A phenylalanine, set beside a proline in a loop, was the only aromatic residue at the site considered here on the chemotaxis protein CheW from Eubacteriales. The rest of the site drew aliphatic and polar side chains from loops, strands and a helix near the end of the chain.

Target sequence: MEANEEIIENKIDDLYMVFIINNQKYALSSKYIIEIIEMLPITKVPFLPNYMKGIINLRSTIIPVMDARMRFDMEPIAYNERTCIIIIENDSNKIGLIVDAVNEVINISPTQSMNMNSNNDESKENFIKGVSEINDEVQLILDCDSLMKIVEDIKNEINE

The starting minibinder had 87 residues: NKMSKEFVERVEELAELLYAFIKNLLKGDESVTEEKKAKWLLRLIKEEYKDEDDEDAIRLKEAAEELIKEPLTLDEAYEKIIEFINQ

The two are predicted to dock like this:
């Protein structure tokens, strides 16, 4: 048995939101999701990486937003009526993730997924922690905690 | 000497938005000093107007440059910018 396998077994959060980036299905655990909204006006913030498009004002809460295509080094597209912002939060950080479209919520049990390790992506961050195949459909399982480490990068810029 | 009403409203909206952004981003984070937060706010304001060369924008950028030299808290930097543009 491969020693690096990590089992996703939190049954309370076996629910995943499936979304689309560049015609590829991704999934992230619903435990990180606060809400999913349509595009709002984005105010650009200087000195942030280009994939950090800026900030939005969601009912008087200011939330930084990240373009998922740009974060994954993909070709950016113009936003349209299917474009969504997935508001995600962990213990310390809240961000909006701009995606091409959202599909549905599905159940992915630990037995329906396989952990992945990336061996040679030291120069490029790896935000995929697993893969699932359900009814011949493949979803790449997003590592939300790794993705949300951008807040630490921003803090380092402030301390310069 | 007096800034246009339209310019003042624009700066107020920007400053409030950036102030709230910094506060929310760093809520509960003790690794960044108030002085660094204040400087970041002032730098962001200055950067937003970097390509504007009208008199009001020049005065704002110069005021922000002077305030960066002071040991201000985030709240103080925000308040001083608001006071400056409304005088």
């Amino acid at each position: 048995m491969e020693a690096n396998e990590e089992i996703i077994e939190n049954k309370i959060d076996d629910l995943y939101m499936v979304f689309i980036i560049n015609n590829q299905k991704y999934a992230l655990s619903s435990k990180y999701i606060i809400e999913i909204i349509e595009m709002l006006p984005i105010t650009k913030v200087p000195f942030l990486p280009n994939y950090m498009k800026g900030i939005i004002n969601l009912r008087s809460t200011i939330i930084p937003v990240m373009d998922a295509r740009m974060r994954f080094d993909m070709e950016p597209i113009a936003y349209n009526e299917r474009t969504c912002i997935i508001i995600i939060e962990n213990d310390s950080n809240k961000i909006g993730l701009i995606v091409d479209a959202v599909n549905e919520v599905i159940n992915i049990s630990p037995t329906q997924s396989m952990n992945m390790n990336s061996n040679n992506d030291e120069s490029k961050e790896n935000f995929i922690k697993g893969v699932s195949e359900i009814n011949d459909e493949v979803q790449l399982i997003l590592d939300c905690d790794s993705l949300m480490k951008i807040v630490e990068d921003i803090k380092n810029e402030i301390n310069e | 000497n007096k800034m246009s009403k339209e310019f003042v409203e624009r700066v107020e909206e920007l400053a409030e938005l950036l102030y709230a952004f910094i506060k929310n981003l760093l809520k509960g984070d003790e690794s960044v000093t108030e002085e660094k937060k204040a400087k970041w706010l002032l730098r962001l304001i200055k950067e937003e107007y970097k390509d504007e060369d009208d008199e009001d924008a020049i005065r704002l950028k110069e005021a922000a440059e002077e305030l960066i030299k002071e040991p201000l808290t985030l709240d103080e930097a925000y308040e001083k910018i608001i006071e400056f543009i409304n005088q």

A script chose the mutations, and each design was compared with its parent, the best design up to that point. Nothing was measured in the laboratory: all structures and effects on binding were computed predictions.

## Design 1: Ser31→His

Ser31 lay in a loop of the starting binder, which had no reliable placement on CheW and hence no assignable contacts. Carrying Ser31→His, the binder was predicted to bind much like the parent. Its placement stayed uncertain, and the mutation was not kept.

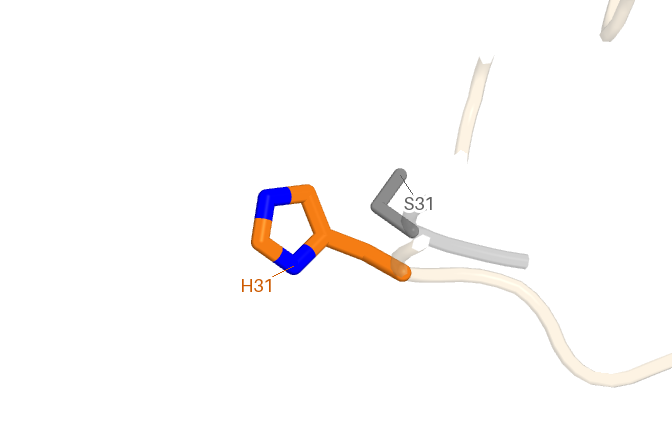
Ser31→His, with the old side chain gray and the new one orange; target residues, blue in other close-ups, were too distant to be drawn. Dashes in these pictures mark polar contacts in a single prediction; the text counts only contacts that most of the models share.

## Design 2: Glu47→Val

Glu47, in the binder's second helix, likewise had no known partner. With Glu47→Val, the modelled association with the target seemed to deteriorate. No dependable complex emerged to explain this, and glutamate stayed.

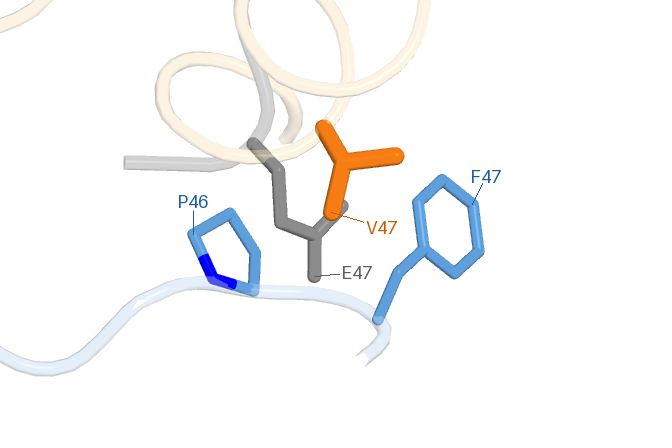
Binder mutation Glu47→Val beside target Pro46 and Phe47.

## Design 3: Glu47→Gln

The same glutamate was changed to its neutral amide. In the Glu47→Gln variant, predicted recognition of the target was poorer than in the parent. Both replacements removed a negative charge, which may therefore have been useful, but there were no trustworthy contacts to support the idea.

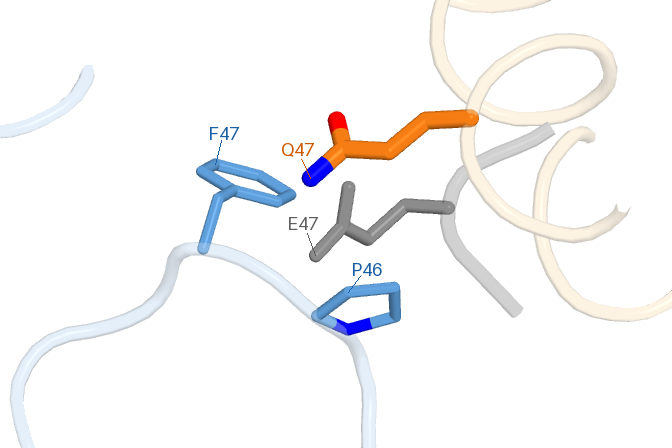
Binder mutation Glu47→Gln beside target Pro46 and Phe47.

## Design 4: Val32→His and Leu44→Trp

The binder's Val32 sat in the loop and Leu44 in the second helix, neither with established contacts. Carrying Val32→His and Leu44→Trp, the binder was expected to bind worse than the parent. It still lacked a clear position on CheW, and neither mutation could be singled out.

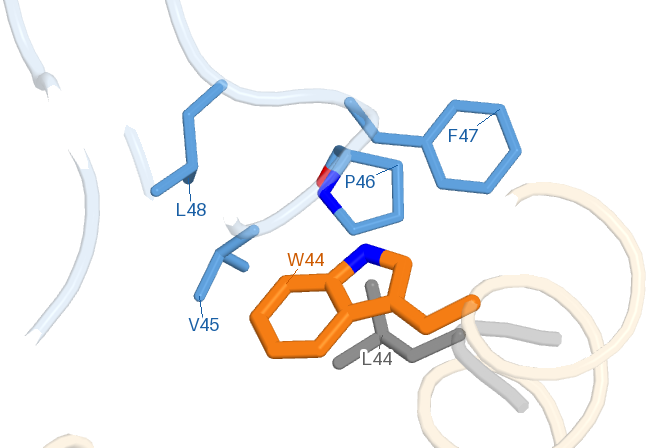
Leu44→Trp with target Val45, Pro46, Phe47 and Leu48.

## Design 5: Ala20→Ser and Phe21→Trp

Ala20 and Phe21 were neighbours in the binder's first helix, their partners also undefined. With Ala20→Ser and Phe21→Trp, the computed association seemed to improve greatly, and this design became the parent.

A well-defined complex now appeared. Trp21 rested against target Val45, Ile55, Ile62 and Ile154, whereas Ser20 only grazed Ile62. The broad indole ring probably anchored the binder by spanning aliphatic side chains from loop, strand and helix, although the paired change left serine's share unknown.

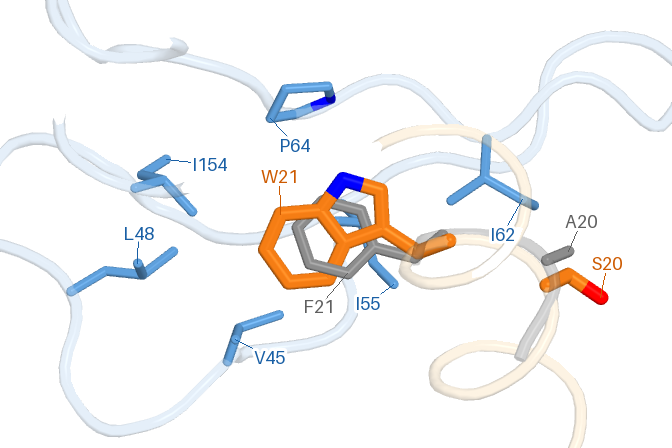
Ala20→Ser and Phe21→Trp with target Val45, Leu48, Ile55, Ile62, Pro64 and Ile154.

## Design 6: Leu25→Arg and Asp29→Asn

In the new parent, Leu25 of the first helix leaned on target Lys155, which the loop residue Asp29 just reached. In the variant with Leu25→Arg and Asp29→Asn, predicted recognition was far poorer than in the parent. The binding mode became uncertain. Adding a positive charge and removing a negative one near a lysine could each have been unfavorable.

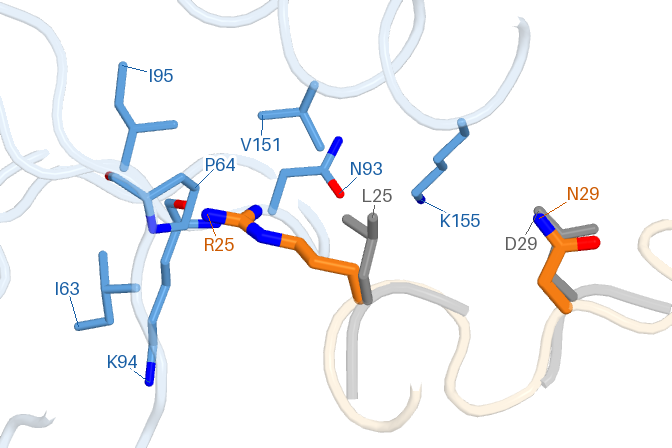
Leu25→Arg and Asp29→Asn laid onto the parent's pose, with target residues including Pro64, Val151 and Lys155.

## Design 7: Asp29→Leu

Binder Asp29, with its glancing contact to target Lys155, was next changed alone. Carrying Asp29→Leu, the binder was predicted to bind far worse than the parent. It could no longer be placed reliably. So slight a contact hardly explained the loss; aspartate may have supplied longer-range attraction or helped to shape the loop.

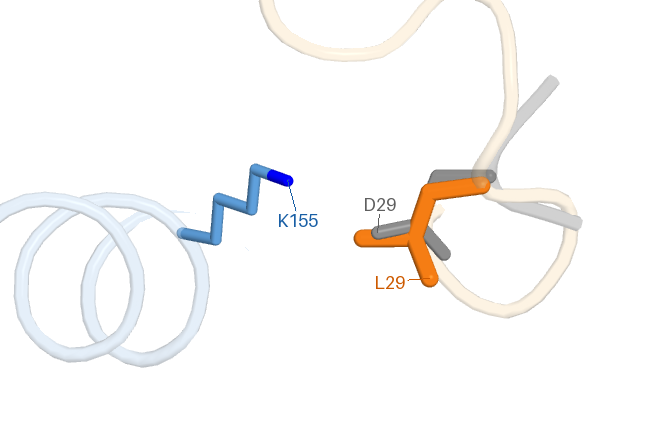
Asp29→Leu laid onto the parent's pose, near target Lys155.

## Design 8: Leu17→Thr

Leu17, in the binder's first helix, lay against target Thr43. With Leu17→Thr, the modelled association seemed to deteriorate sharply. No convincing arrangement of the chains remained. Threonine is shorter, more polar and less suited to a helix, so both the contact and the helix bearing Trp21 may have suffered.

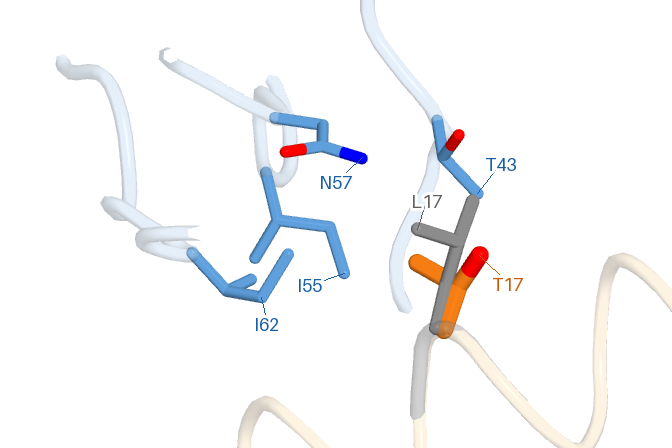
Leu17→Thr laid onto the parent's pose, with target Thr43, Ile55, Asn57 and Ile62.

## Design 9: Val32→Arg

Val32 of the binder's loop touched target Asn159. In the Val32→Arg variant, computed recognition was much poorer than in the parent.

The arginine lay along target Lys155 and Asn159 and formed hydrogen bonds to Asn156, Asn159 and the backbone of Lys155, while binder Lys36 lost its hydrogen bond to Asn159. The new bonds perhaps failed to repay that loss and the cost of ordering and desolvating a long, charged side chain.

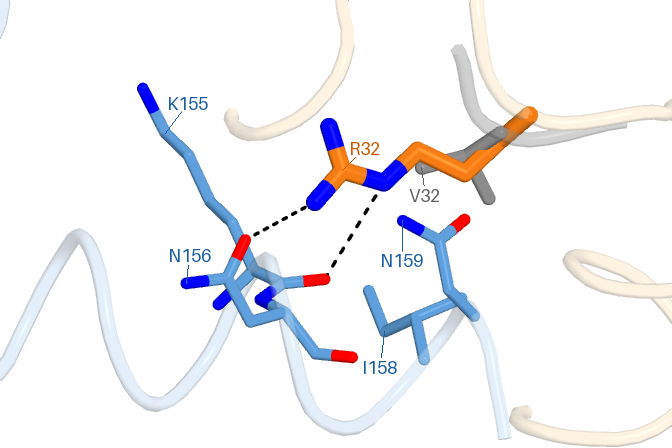
Val32→Arg with target Lys155, Asn156, Ile158 and Asn159.

## Design 10: Trp21→Ile

Binder Trp21 contacted target Val45, Ile55, Ile62 and Ile154. Carrying Trp21→Ile, the binder was expected to bind far worse than the parent. Its orientation became undefined even with Ser20 present. Hydrophobicity alone was apparently insufficient, since isoleucine lacks the reach and flat surface of an indole.

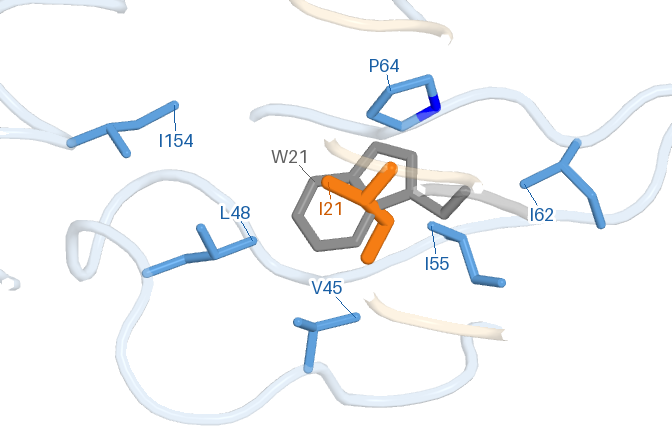
Trp21→Ile with target Val45, Leu48, Ile55, Ile62, Pro64 and Ile154.

## Design 11: Leu17→Ala and Leu25→Phe

The binder's Leu17 and Leu25 flanked Trp21 by a helical turn each, meeting target Thr43 and Lys155 respectively. With Leu17→Ala and Leu25→Phe, the predicted association seemed to weaken severely. New contacts could not be assigned. A gap at one position or crowding at the other could have been responsible.

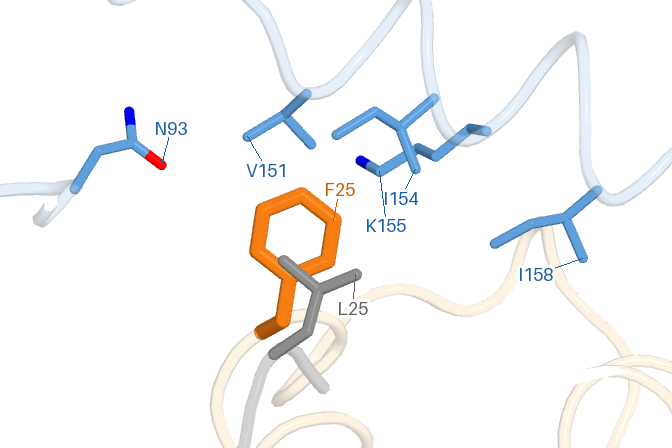
Leu25→Phe with target Asn93, Val151, Ile154, Lys155 and Ile158.

## Design 12: Leu25→Val and Leu44→His

Binder Leu25 adjoined target Lys155, and binder Leu44 rested on target Pro46 and Phe47. In the variant with Leu25→Val and Leu44→His, modelled recognition was far poorer than in the parent. The complex was ill defined. Shortening one leucine and making the other polar plausibly weakened nonpolar contact from both helices, though the effects were not separated.

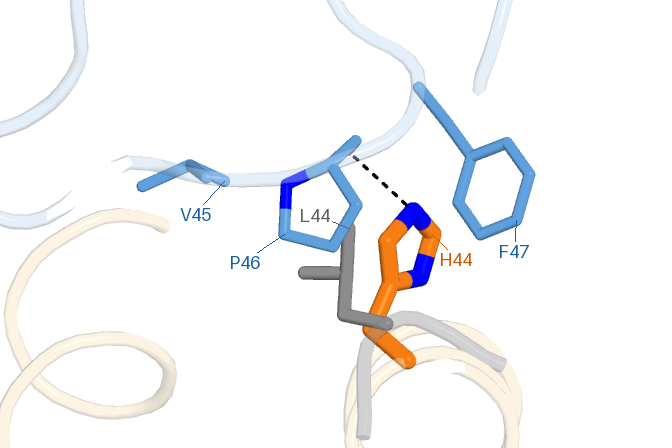
Leu44→His with target Val45, Pro46 and Phe47.

## Design 13: Trp21→Phe and Leu25→Phe

The parent's Trp21 covered the aliphatic patch around target Ile55, and its Leu25 met target Lys155. Carrying Trp21→Phe and Leu25→Phe, the binder was predicted to bind much worse than the parent. Like the starting binder, which also had Phe21, it found no clear seat. A phenyl ring may have been too small for the patch, but Phe25 could also have done harm.

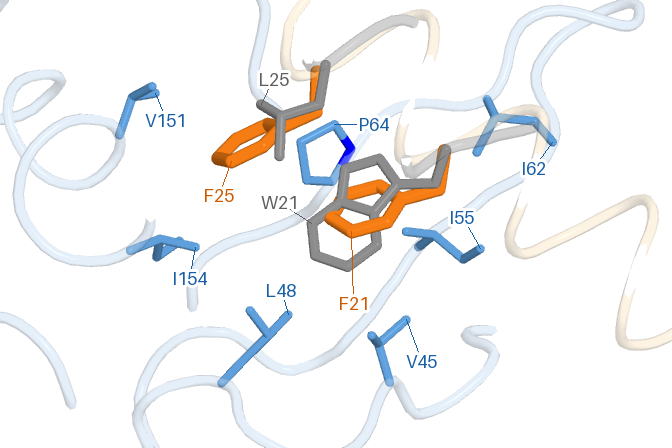
Trp21→Phe and Leu25→Phe with target residues including Val45, Ile55, Ile62, Val151 and Ile154.

## Design 14: Asn24→Gln

Asn24, in the binder's first helix, made only marginal contact with target Ile62. With Asn24→Gln, the computed association seemed to improve greatly, and the design became the parent.

Gln24 lay against Ile62 and formed hydrogen bonds to the target backbone at Ser60 and Ile62. Both side chains end in an amide, so the likely advantage was reach: an extra methylene brought the same group within bonding distance of the main chain.

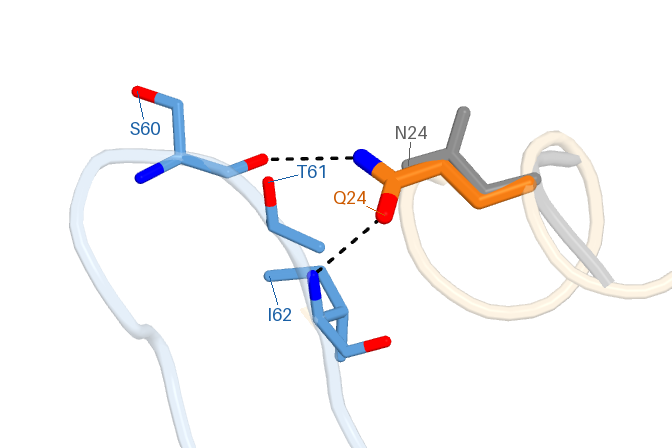
Asn24→Gln with target Ser60, Thr61 and Ile62.

## Design 15: Leu14→Val and Leu17→Phe

In this parent's first helix, Leu14 brushed target Thr43, while Leu17 contacted Thr43, Ile55 and Ile62. In the variant with Leu14→Val and Leu17→Phe, predicted recognition fell far below the parent's. No secure placement survived. A rigid ring may have fitted poorly at position 17, or the β-branched valine may have weakened the helix.

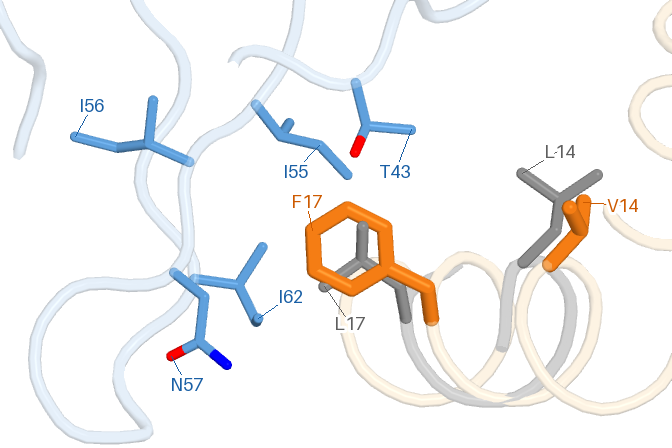
Leu14→Val and Leu17→Phe with target Thr43, Ile55, Ile56, Asn57 and Ile62.

## Design 16: Leu14→Tyr and Leu44→Val

Binder Leu14 scarcely reached target Thr43, and binder Leu44 lay across target Val45, Pro46 and Phe47. Carrying Leu14→Tyr and Leu44→Val, the binder was predicted to bind better than the parent, which it replaced.

Tyr14 settled against Thr43 and formed a hydrogen bond to the backbone of target Lys44. Val44 kept contact with Pro46 and Phe47 but not Val45. Elsewhere, binder Leu17, Leu18 and Trp21 gained contacts with target Asn57, Val45 and Pro64, respectively. The new hydrogen bond, a closer fit allowed by the smaller valine, or both might have produced the gain.

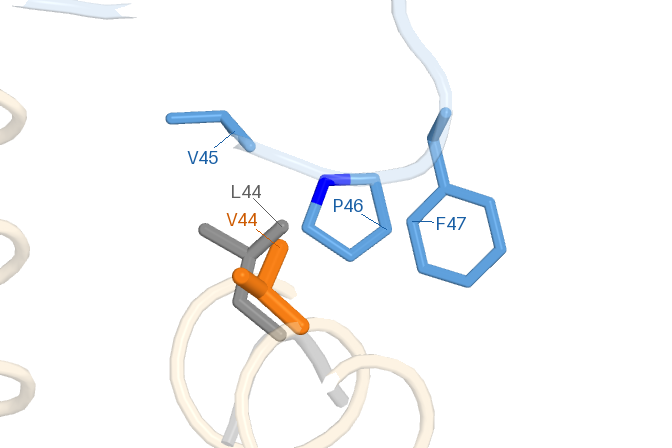
Leu44→Val with target Val45, Pro46 and Phe47.

## Design 17: Leu17→Gln and Arg43→His

Binder Leu17 now met target Thr43 and Asn57, and Arg43 of the second helix skimmed target Phe47. With Leu17→Gln and Arg43→His, the modelled association seemed to deteriorate greatly.

The binder shifted, bringing Gln17 against target Ile62 and His43 against Pro46. Its Leu25 reached target Ile154, and its Asp29 formed a salt bridge with Lys155. However, Tyr14 lost its hydrogen bond to the target backbone, Leu18 left Val45, and Trp21 left Ile154. The gains apparently did not compensate for unseating the first helix, whichever mutation caused the shift.

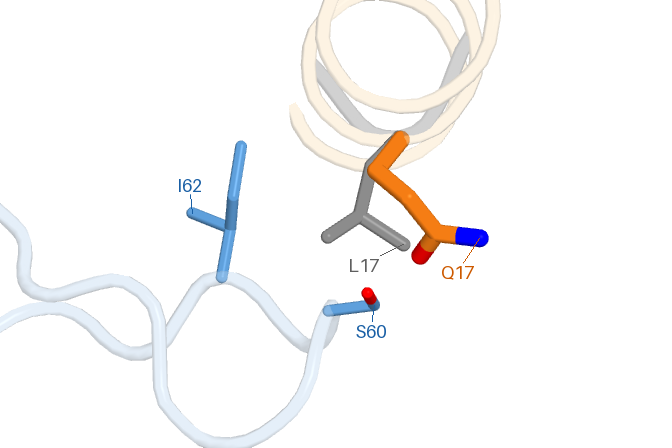
Leu17→Gln near target Ser60 and Ile62, with the parent laid onto the new pose.

## Design 18: Trp21→Val

The parent's Trp21 spanned target Val45, Ile55, Ile62, Pro64 and Ile154. In the Trp21→Val variant, predicted recognition was far poorer than in the parent.

Valine retained only Ile55. Binder Ile22 gained contact with target Ile158, and Leu25 with Leu48 and Pro64, but Leu17 parted from Asn57 and Gln24 lost its hydrogen bonds to the target backbone. The indole thus appeared both to fill the patch and to position its neighbours, consistent with the earlier results for smaller residues.

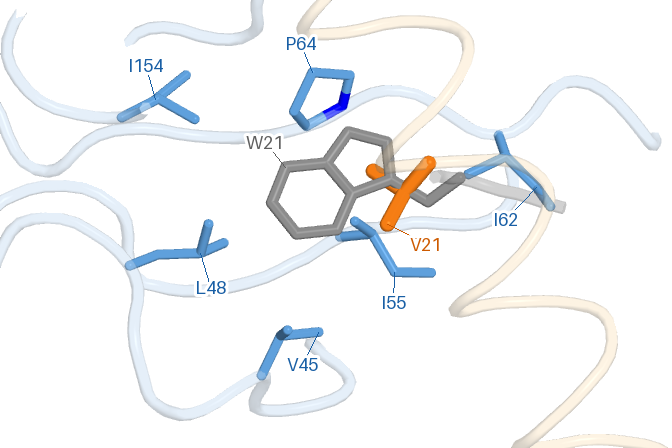
Trp21→Val with target Val45, Leu48, Ile55, Ile62, Pro64 and Ile154.

## The resulting binder

Design 16 was the best overall and was predicted to bind far better than the starting binder. It carried Leu14→Tyr, Ala20→Ser, Phe21→Trp, Asn24→Gln and Leu44→Val, and its interface was modelled with confidence.

Final sequence: NKMSKEFVERVEEYAELLYSWIKQLLKGDESVTEEKKAKWLLRVIKEEYKDEDDEDAIRLKEAAEELIKEPLTLDEAYEKIIEFINQ

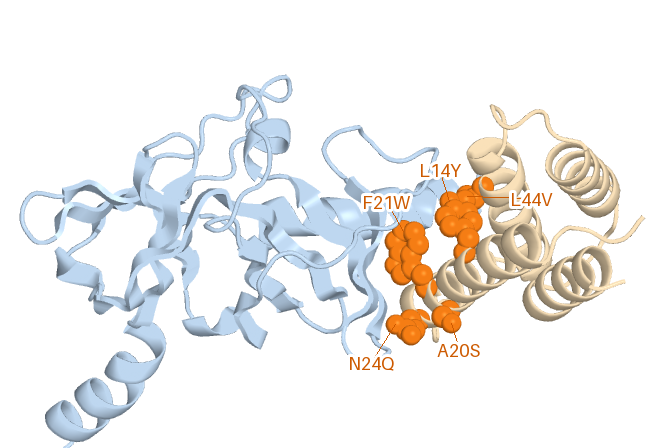
The whole final complex, with CheW pale blue, the binder pale orange and the side chains that differ from the start as orange spheres.

## What CheW asked of a binder

The predictions favored a first helix with tryptophan at position 21, covering target Val45, Ile55, Ile62, Pro64 and Ile154, and glutamine at 24, long enough to bond to the backbone of Ser60 and Ile62. Leucines at binder positions 17, 18, 25 and 26 extended the contact from target Thr43 to Lys155 and Ile158. Tyrosine at 14 added a hydrogen bond to the target backbone, though it was tested only together with valine at 44.

From the second helix, Val44 and Glu47 met the rings of target Pro46 and Phe47, and Trp40, which was never varied, bridged Val45 and Ile158. Binder Val32 and Lys36 engaged target Asn159.

The predictions disfavored smaller side chains at binder position 21, threonine at 17, leucine at 29 and arginine at 32, and, in the starting binder, valine or glutamine at 47. Every design that replaced Leu17 or Leu25 also fared far worse, although Leu25 was never changed alone. Added hydrogen bonds or a salt bridge were not enough in themselves: new polar contacts accompanied better predicted binding only when the tryptophan's packing and the existing hydrogen bonds were preserved.